The starting design was a 124-residue nanobody (VHH) directed at a bacterial DUF1330 domain-containing protein.

Target sequence: MPAYVVITREKTRNQAQLDQYKELAPASFKDHPVVFRARHGRQEVLEGAASENILILEFPSYEEAQAWYQSQEYQEASKHRFQGGDYRIILTEGISAS

Starting design: EVQLLESGGGEVQPGGSLRLSCAASGFTLSDYLMSWYRQAPGKQREWVSIISDKGYTAYAESVKGRFTISRDNAKNTLYLQMSSLRAEDTAVYYCARYDFPDENDTRLKRRLYWGQGTLVTVKP

Structure prediction before any mutation:
């Protein structure tokens, strides 16, 4: 069962911190097979809260997504994310494709 | 062609210091995310430290305050300064370059270019 991590940034608070996060976070994927399903594309908030940016990551399993999120490489980078902006990050189980 | 050559490993007493070097060729080192990894006997390879192309750094919790990653752009060389070494730091240390996919790439193509490693032995 694939799993998805949906990352939205609702507000930028500190661009310098976000720059550090963006520079450091990509390395966290080296040991985790991830596919980018949405990244830097056109977006439009049709209803609900504002969103400045959206990223959708696909992992081969829910547990692999959890392992990535909990990894030291990601957690160290994410400290800059907490200082840099207001995010909503949701991990969800996907549906198997045939 | 991308090549990474680690050096500076050796035997050291507990509490001692070493500086590892990673000479890069075939690319400009300061344009890439660069890291150190290590692999102790019988263990999985683990992340130690990273430096971004803009000079931002991060460290694994186990080495914070003891290890410092740096680079010399004129020499195209990455460094790892290790101090207060402990027996658990015994490992083969690897330099790595991250090769990130294009922004148009939706697949897993992230690669690491690895050196051959340099052995650090901290005597019990």
């Amino acid at each position: 069962m694939p799993a998805y991590v949906v990352i939205t940034r609702e507000k930028t608070r500190n661009q310098a911190q976000l720059d550090q996060y963006k520079e450091l976070a990509p390395a966290s994927f080296k040991d985790h097979p991830v596919v980018f399903r949405a990244r830097h594309g056109r977006q439009e908030v049709l209803e609900g809260a504002a969103s400045e940016n959206i990223l959708i990551l696909e992992f081969p399993s829910y547990e692999e997504a959890q392992a990535w999120y909990q990894s030291q490489e990601y957690q160290e980078a994410s400290k800059h994310r907490f200082q840099g902006g207001d995010y909503r990050i949701i991990l969800t189980e996907g549906i198997s494709a045939s | 062609e991308v090549q990474l050559l680690e050096s500076g490993g050796g035997e050291v007493q507990p509490g001692g210091s070493l500086r590892l070097s990673c000479a890069a060729s075939g690319f400009t080192l300061s344009d890439y995310l660069m890291s150190w990894y290590r692999q102790a006997p019988g263990k999985q390879r683990e992340w130690v430290s990273i430096i971004s192309d803009k000079g931002y750094t991060a460290y694994a919790e186990s080495v914070k305050g003891r290890f410092t990653i740096s680079r010399d752009n004129a020499k195209n060389t990455l460094y790892l300064q290790m101090s207060s070494l402990r027996a658990e730091d015994t490992a083969v240390y690897y330099c790595a370059r991250y090769d990130f996919p294009d922004e148009n790439d939706t697949r897993l193509k992230r690669r690491l270019y690895w050196g051959q490693g340099t052995l650090v032995t901290v005597k019990p």

Residues are numbered sequentially along each chain, not by an antibody scheme. All structures and binding effects were model predictions, and experiments might show otherwise.

The nanobody lay across two helical stretches of the target. Its CDR2 residues Lys54 and Tyr56 met the region around target Glu23, while CDR3 covered target Pro26, Ala27, Phe29, Lys30 and Val34. From the framework, Trp47 rested on target Gln72, Glu73 and Glu76, and Lys64 formed a salt bridge with that same Glu76.

## Round 1: D53P

Asp53 in CDR2, whose negative charge sat near target Glu23, became proline. The modelled interaction got much stronger, and the mutation was kept. Pro53 only grazed Glu23, but binder Ser52 gained a hydrogen bond to it and binder Leu33 settled against target Ala27. Relief of charge repulsion probably explained the gain, which came even though binder Lys54 lost its salt bridge to Glu23.

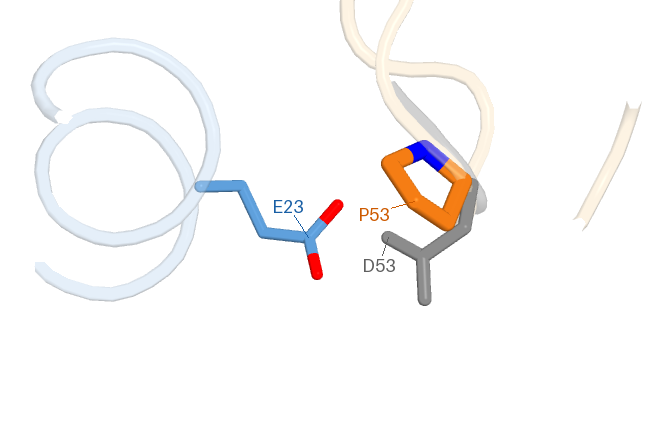
D53P beside target Glu23, with the old side chain in gray, the new one in orange and the target in blue. The close-ups each come from a single predicted structure, whose polar contacts are dashed; the text goes by what most predictions agree on, which may be fewer bonds.

## Round 2: L33K

Lysine replaced Leu33, the CDR1 residue lying against target Ala27. Computed binding went down sharply, so leucine stayed. The variant had no reliable pose; a charged group may have been poorly accommodated beside the alanine's methyl group.

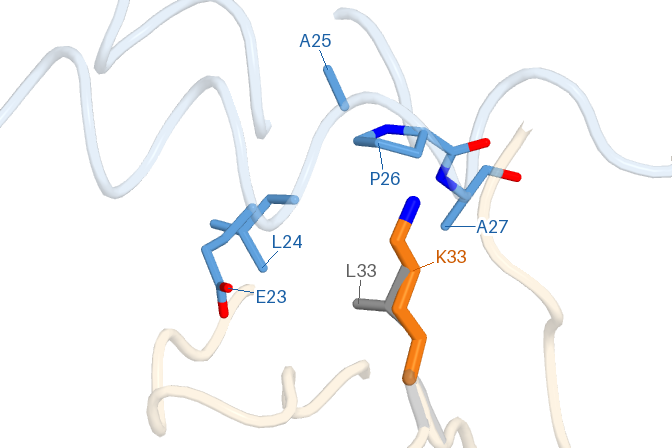
L33K with target Glu23, Leu24 and Ala27.

## Round 3: L108D/L112E

Two CDR3 leucines became acidic. Leu108 had contacted target Val34 and Phe36, sharing a backbone hydrogen bond with the valine, and Leu112 had leaned on target Lys30. The pair scored far below the best design so far and could not be placed with confidence. Lost nonpolar contact was a plausible cause, though neither mutation was tested alone.

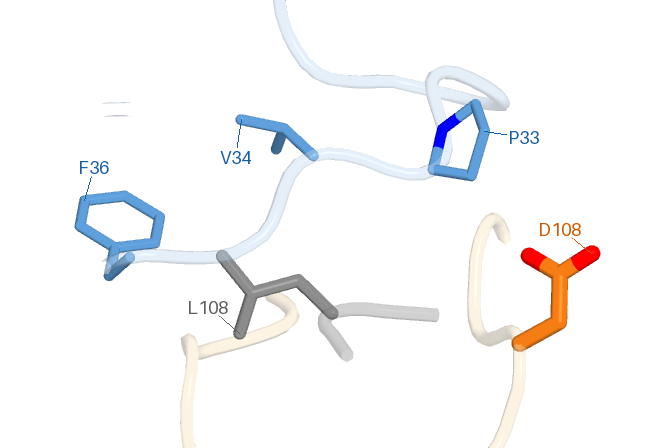
L108D with target Pro33, Val34 and Phe36.

## Round 4: P53Y/K54N

Pro53, which brushed target Glu23, was mutated along with Lys54, which lay against that glutamate and made a backbone hydrogen bond to it. This was predicted to weaken binding greatly. No dependable pose emerged, but the pair may have disturbed how CDR2 fitted around Glu23.

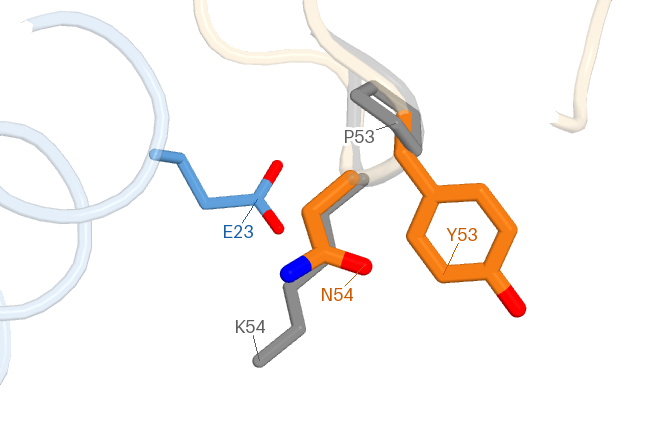
P53Y/K54N with target Glu23.

## Round 5: A58L/D102F

Ala58 in CDR2, which scarcely reached target Leu24 and Glu76, became leucine, and Asp102 in CDR3, which had no lasting contact, became phenylalanine. Computed binding went up, and both were carried forward. Leu58 nestled against target Leu24, Glu76 and Ala77, while Phe102 met target Phe36 and Arg39. Binder Phe100 also took over from Arg110 in lying against target Lys30. Burying more nonpolar surface probably helped, although the two contributions could not be separated.

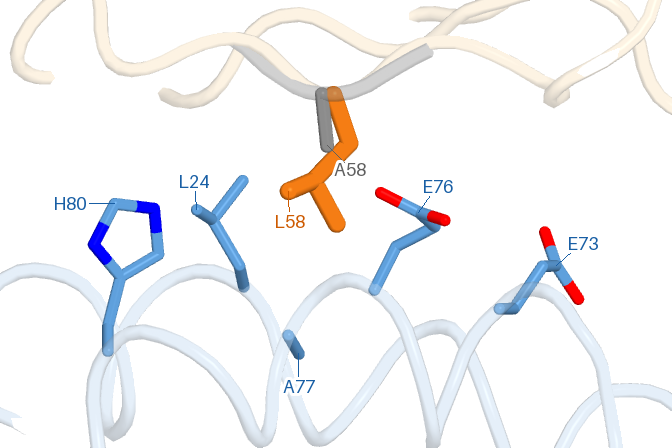
A58L with target Leu24, Glu76 and Ala77.

## Round 6: R107K

Arg107 in CDR3, resting on target Val35, was exchanged for lysine. The variant scored about level with the best design so far and was not adopted. Lys107 merely skimmed target Val34, suggesting that the arginine's contact with Val35 contributed little.

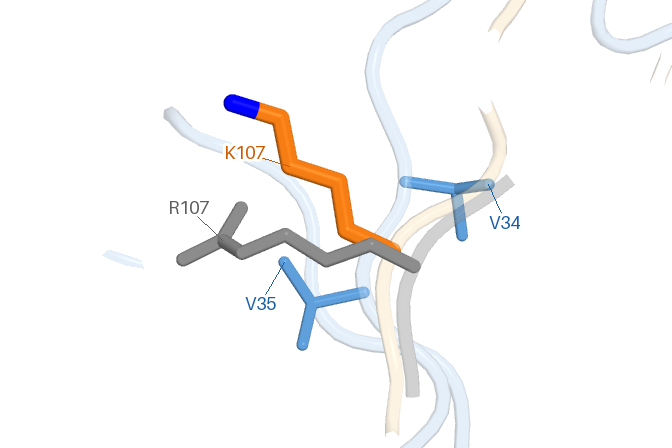
R107K with target Val34 and Val35.

## Round 7: L58K/R107M

Lysine replaced Leu58 at target Leu24, Glu76 and Ala77, and methionine replaced Arg107 at target Val35. The modelled interaction got much weaker, leaving no trustworthy pose. A charge in the leucine's largely nonpolar seat may have been costly, but a role for the methionine could not be excluded.

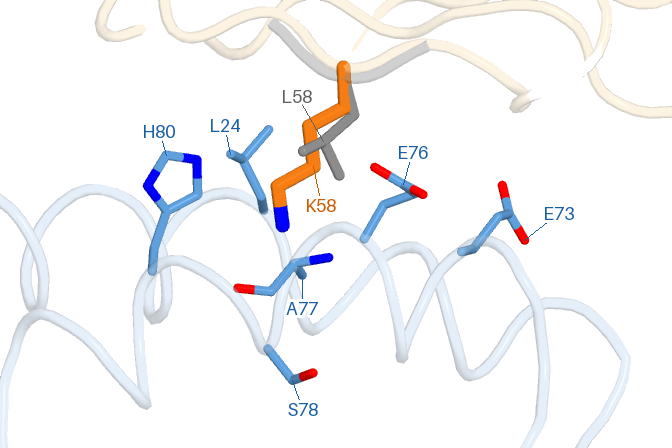
L58K with target Leu24, Glu76 and Ala77.

## Round 8: S52Y

Ser52, a CDR2 hydrogen-bond partner of target Glu23, became tyrosine. Computed binding went down steeply, and the binding geometry was uncertain. The ring was probably too large for a site where serine's short side chain had fitted close to the glutamate.

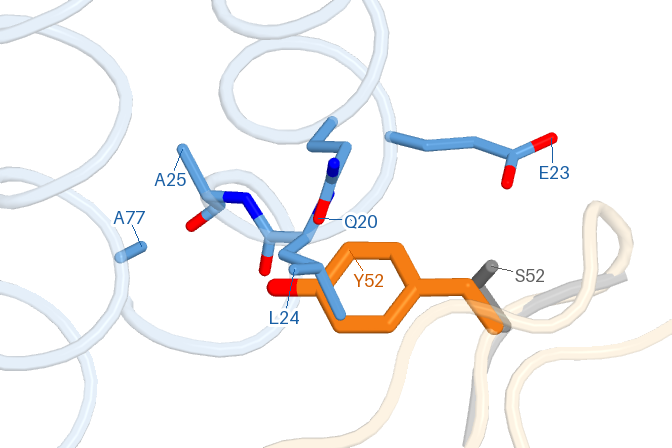
S52Y with target Gln20, Glu23 and Leu24.

## Round 9: L33Y

Leu33, by now only lightly touching target Glu23 and Ala27, was changed to tyrosine. Computed binding stayed about the same, and leucine was retained. Tyr33 pressed on both residues and hydrogen-bonded to the Glu23 backbone. Elsewhere, binder Glu61 gained a salt bridge to target Lys79, and binder Arg110 replaced Phe100 against target Lys30. The added contacts brought no clear net benefit.

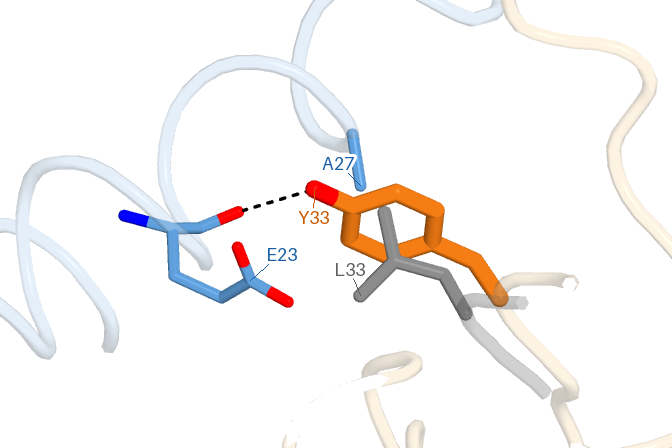
L33Y with target Glu23 and Ala27.

## Round 10: P53Y

Pro53, now seated against target Glu23, became tyrosine, this time alone. The mutation was predicted to weaken binding. Tyr53 still contacted Glu23, but binder Phe102 lost target Arg39 and binder Phe100 lost target Lys30, which gained contacts with binder Tyr37 and Arg110. Proline's rigid backbone may have supported a better overall fit.

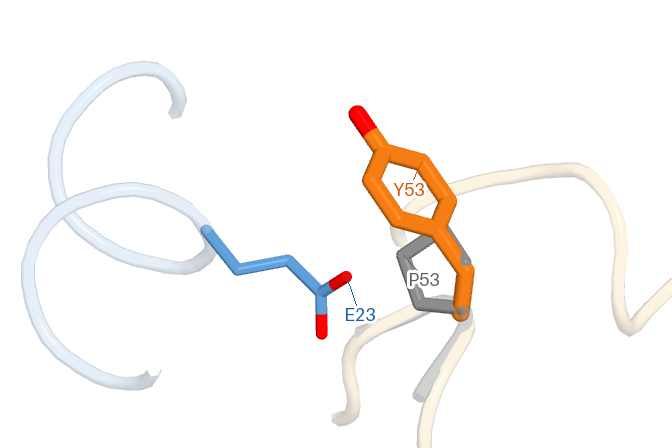
P53Y with target Glu23.

## Round 11: L58Y/R110Y

Tyrosines replaced Leu58, which contacted target Leu24, Glu76 and Ala77, and Arg110 in CDR3, which lay along target Phe29, His32 and Pro33 and hydrogen-bonded to the backbone of target Lys30. The variant scored far below the best design so far, with no reliable placement. Crowding at position 58, loss of the arginine's hydrogen bond, or both could have been responsible.

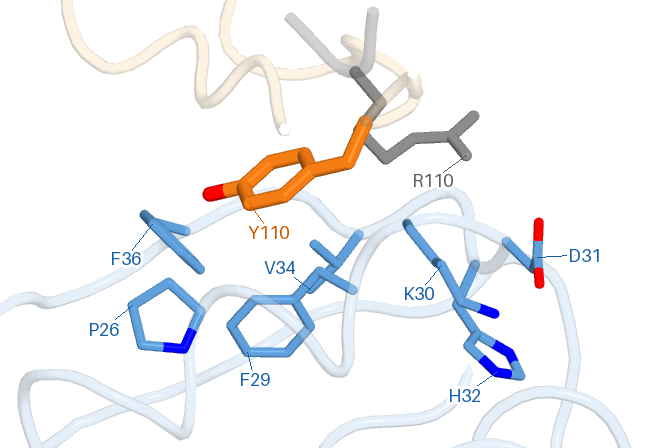
R110Y with target Phe29, Lys30 and His32.

## Round 12: L58F/R110L

The same two binder residues, with the same contacts, became phenylalanine and leucine. The modelled interaction got far weaker, and the pose was unresolved. Nonpolar character alone seemed insufficient: a flat ring differs in shape from Leu58, and a leucine side chain cannot donate Arg110's hydrogen bond.

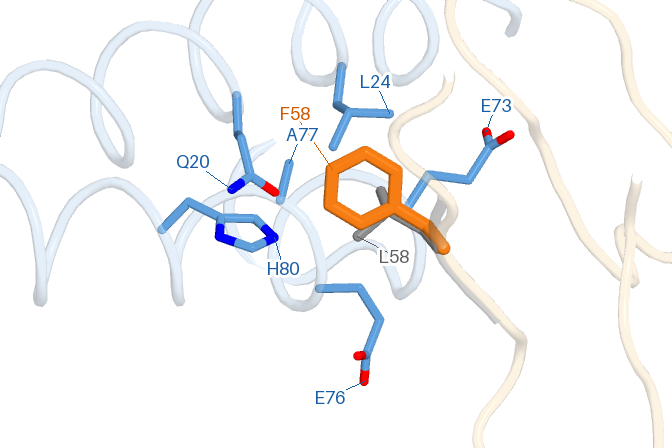
L58F with target Leu24, Glu76 and Ala77.

## Round 13: Y56Q/L58V

Tyr56, which covered target Gln20, Glu23 and Leu24, became glutamine, while Leu58, also against target Leu24, was shortened to valine. Computed binding went down by a wide margin. The new contacts could not be established, but the smaller side chains may together have left Leu24 poorly covered.

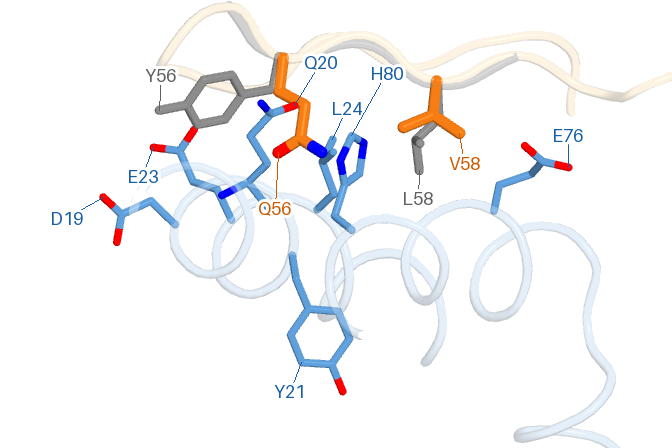
Y56Q/L58V with target Gln20, Glu23, Leu24 and Glu76.

## Round 14: T57S/Y98R

Thr57 in CDR2, just touching target Leu24, became serine, and Tyr98 in CDR3, against target Ala27, became arginine. The pair scored below the best design so far. Ser57 kept the faint contact, while Arg98 reached both Ala27 and target Lys30, which binder Phe100 lost. A positive charge beside that lysine may have been unfavorable, though its effect was not isolated.

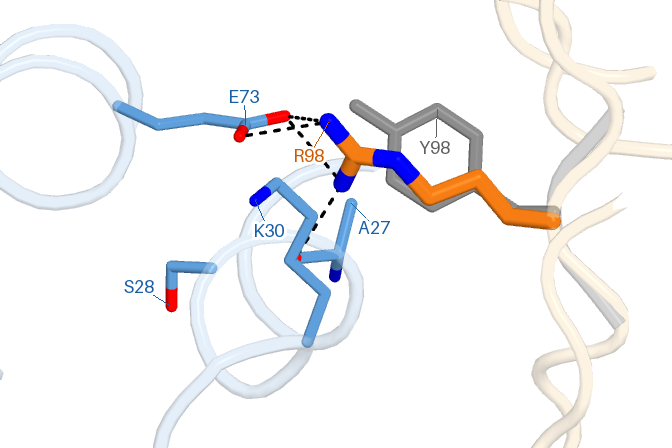
Y98R with target Ala27, Lys30 and Glu73.

## Round 15: P53R/F100A

Arginine replaced Pro53 at target Glu23, and alanine replaced Phe100, whose ring spanned target Pro26, Ala27, Phe29 and Lys30. The modelled interaction got weaker. Arg53 made a backbone hydrogen bond to Glu23 but no salt bridge, and Ala100 held no stable contact. Losing the broad aromatic surface, the proline's rigidity, or both probably accounted for the decline.

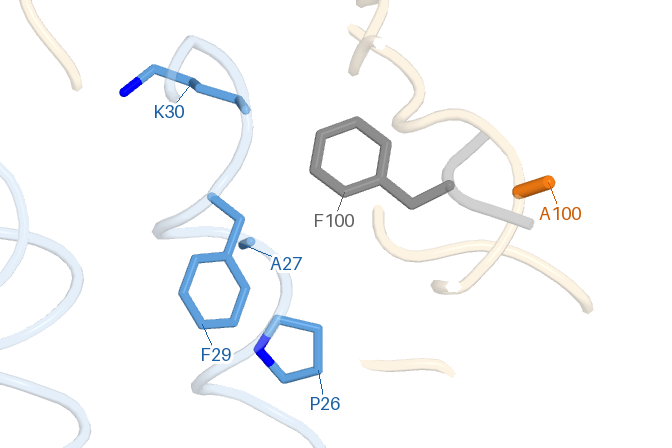
F100A with target Pro26, Ala27, Phe29 and Lys30.

## Round 16: P101D

Pro101 in CDR3, which had no persistent contact with the target, became aspartate. This was predicted to strengthen binding, and the mutation was kept. Asp101 made no steady contact either, although binder Leu108 now lay against target Val34. Direct contacts did not explain the gain; an effect on loop shape was one possibility.

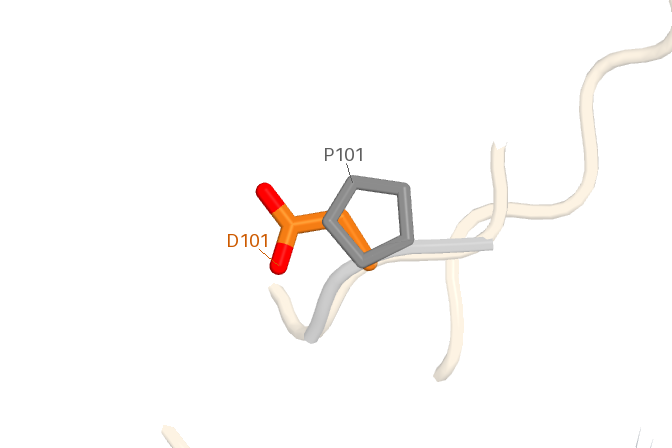
P101D, with no target residue near enough to be drawn.

## Round 17: L33F

Phenylalanine replaced Leu33, still in light contact with target Glu23 and Ala27. Computed binding went down. Phe33 sat against both, and binder Tyr37 gained a hydrogen bond to target Lys30, but binder Pro53, Phe100 and Leu108 lost their packing against target Glu23, Lys30 and Val34, respectively. The ring may have shifted the interface without the compensating hydrogen bond that Tyr33 had offered.

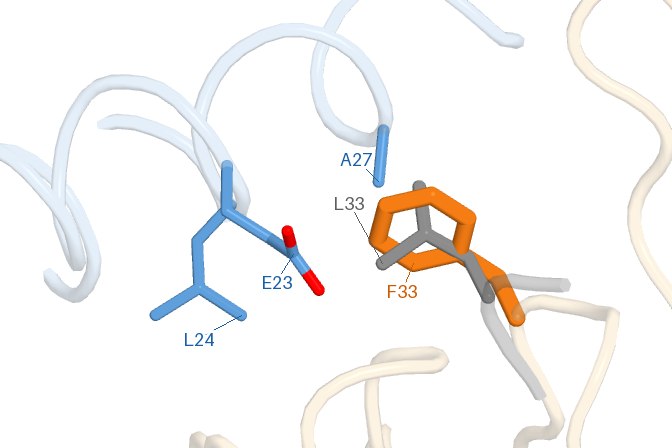
L33F with target Glu23, Leu24 and Ala27.

## Round 18: L33K/F102D

Leu33, near target Glu23 and Ala27, became lysine, and Phe102, against target Phe36 and Arg39, returned to aspartate. The modelled interaction got much weaker, and no pose could be trusted. L33K alone had caused a large drop earlier and may have sufficed here, with the lost aromatic contact possibly adding to it.

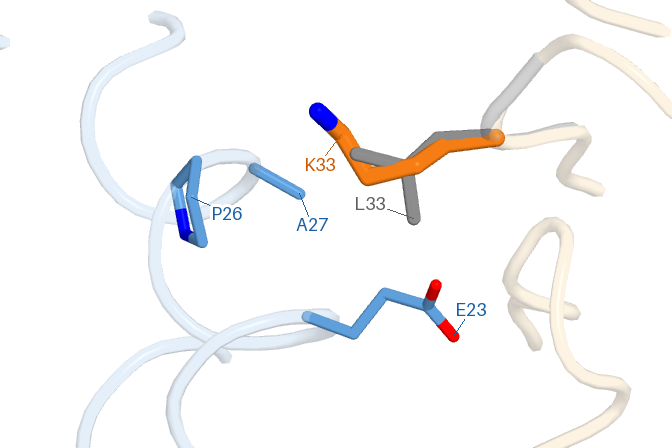
L33K with target Glu23, Pro26 and Ala27.

## The final design

The top-ranked variant came from round 16. It carried D53P/A58L/P101D/D102F, scored far above the start and had a confidently predicted interface.

Final design: EVQLLESGGGEVQPGGSLRLSCAASGFTLSDYLMSWYRQAPGKQREWVSIISPKGYTLYAESVKGRFTISRDNAKNTLYLQMSSLRAEDTAVYYCARYDFDFENDTRLKRRLYWGQGTLVTVKP

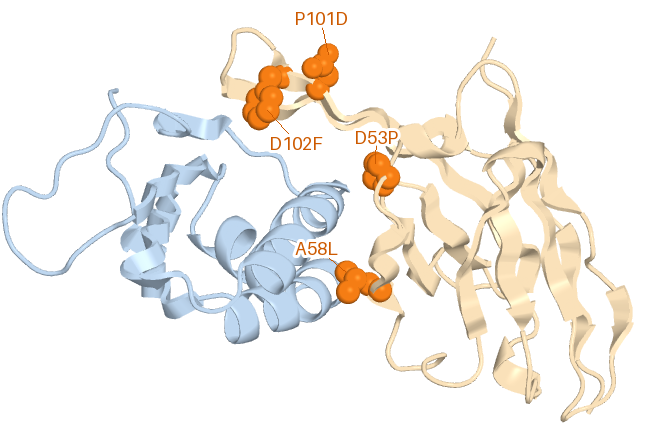
The final complex, with the target in pale blue, the binder in pale orange and side chains that differ from the start as orange spheres.

Around target Glu23, the predictions favored a small hydrogen-bonding serine at binder position 52 and proline at 53, with Lys54 alongside. Binder Tyr56 and Leu58 covered target Leu24, while framework Trp47 and Lys64, never varied, held the helix bearing target Glu76. In CDR3, they favored aromatic residues at 98, 100 and 102, leucines at 108 and 112, aspartate over proline at 101, and an arginine at 110 that bonded to the target's backbone. Binder Thr106 and Leu108 added backbone pairing with target Phe36 and Val34. Many of these preferences rested on paired mutations.

The predictions argued against an acid beside target Glu23, bulk at binder position 52, and lysine or phenylalanine at 33. More broadly, they favored keeping the nonpolar contacts uncharged: every variant that replaced an interface leucine or aromatic residue with a charged one scored below its parent.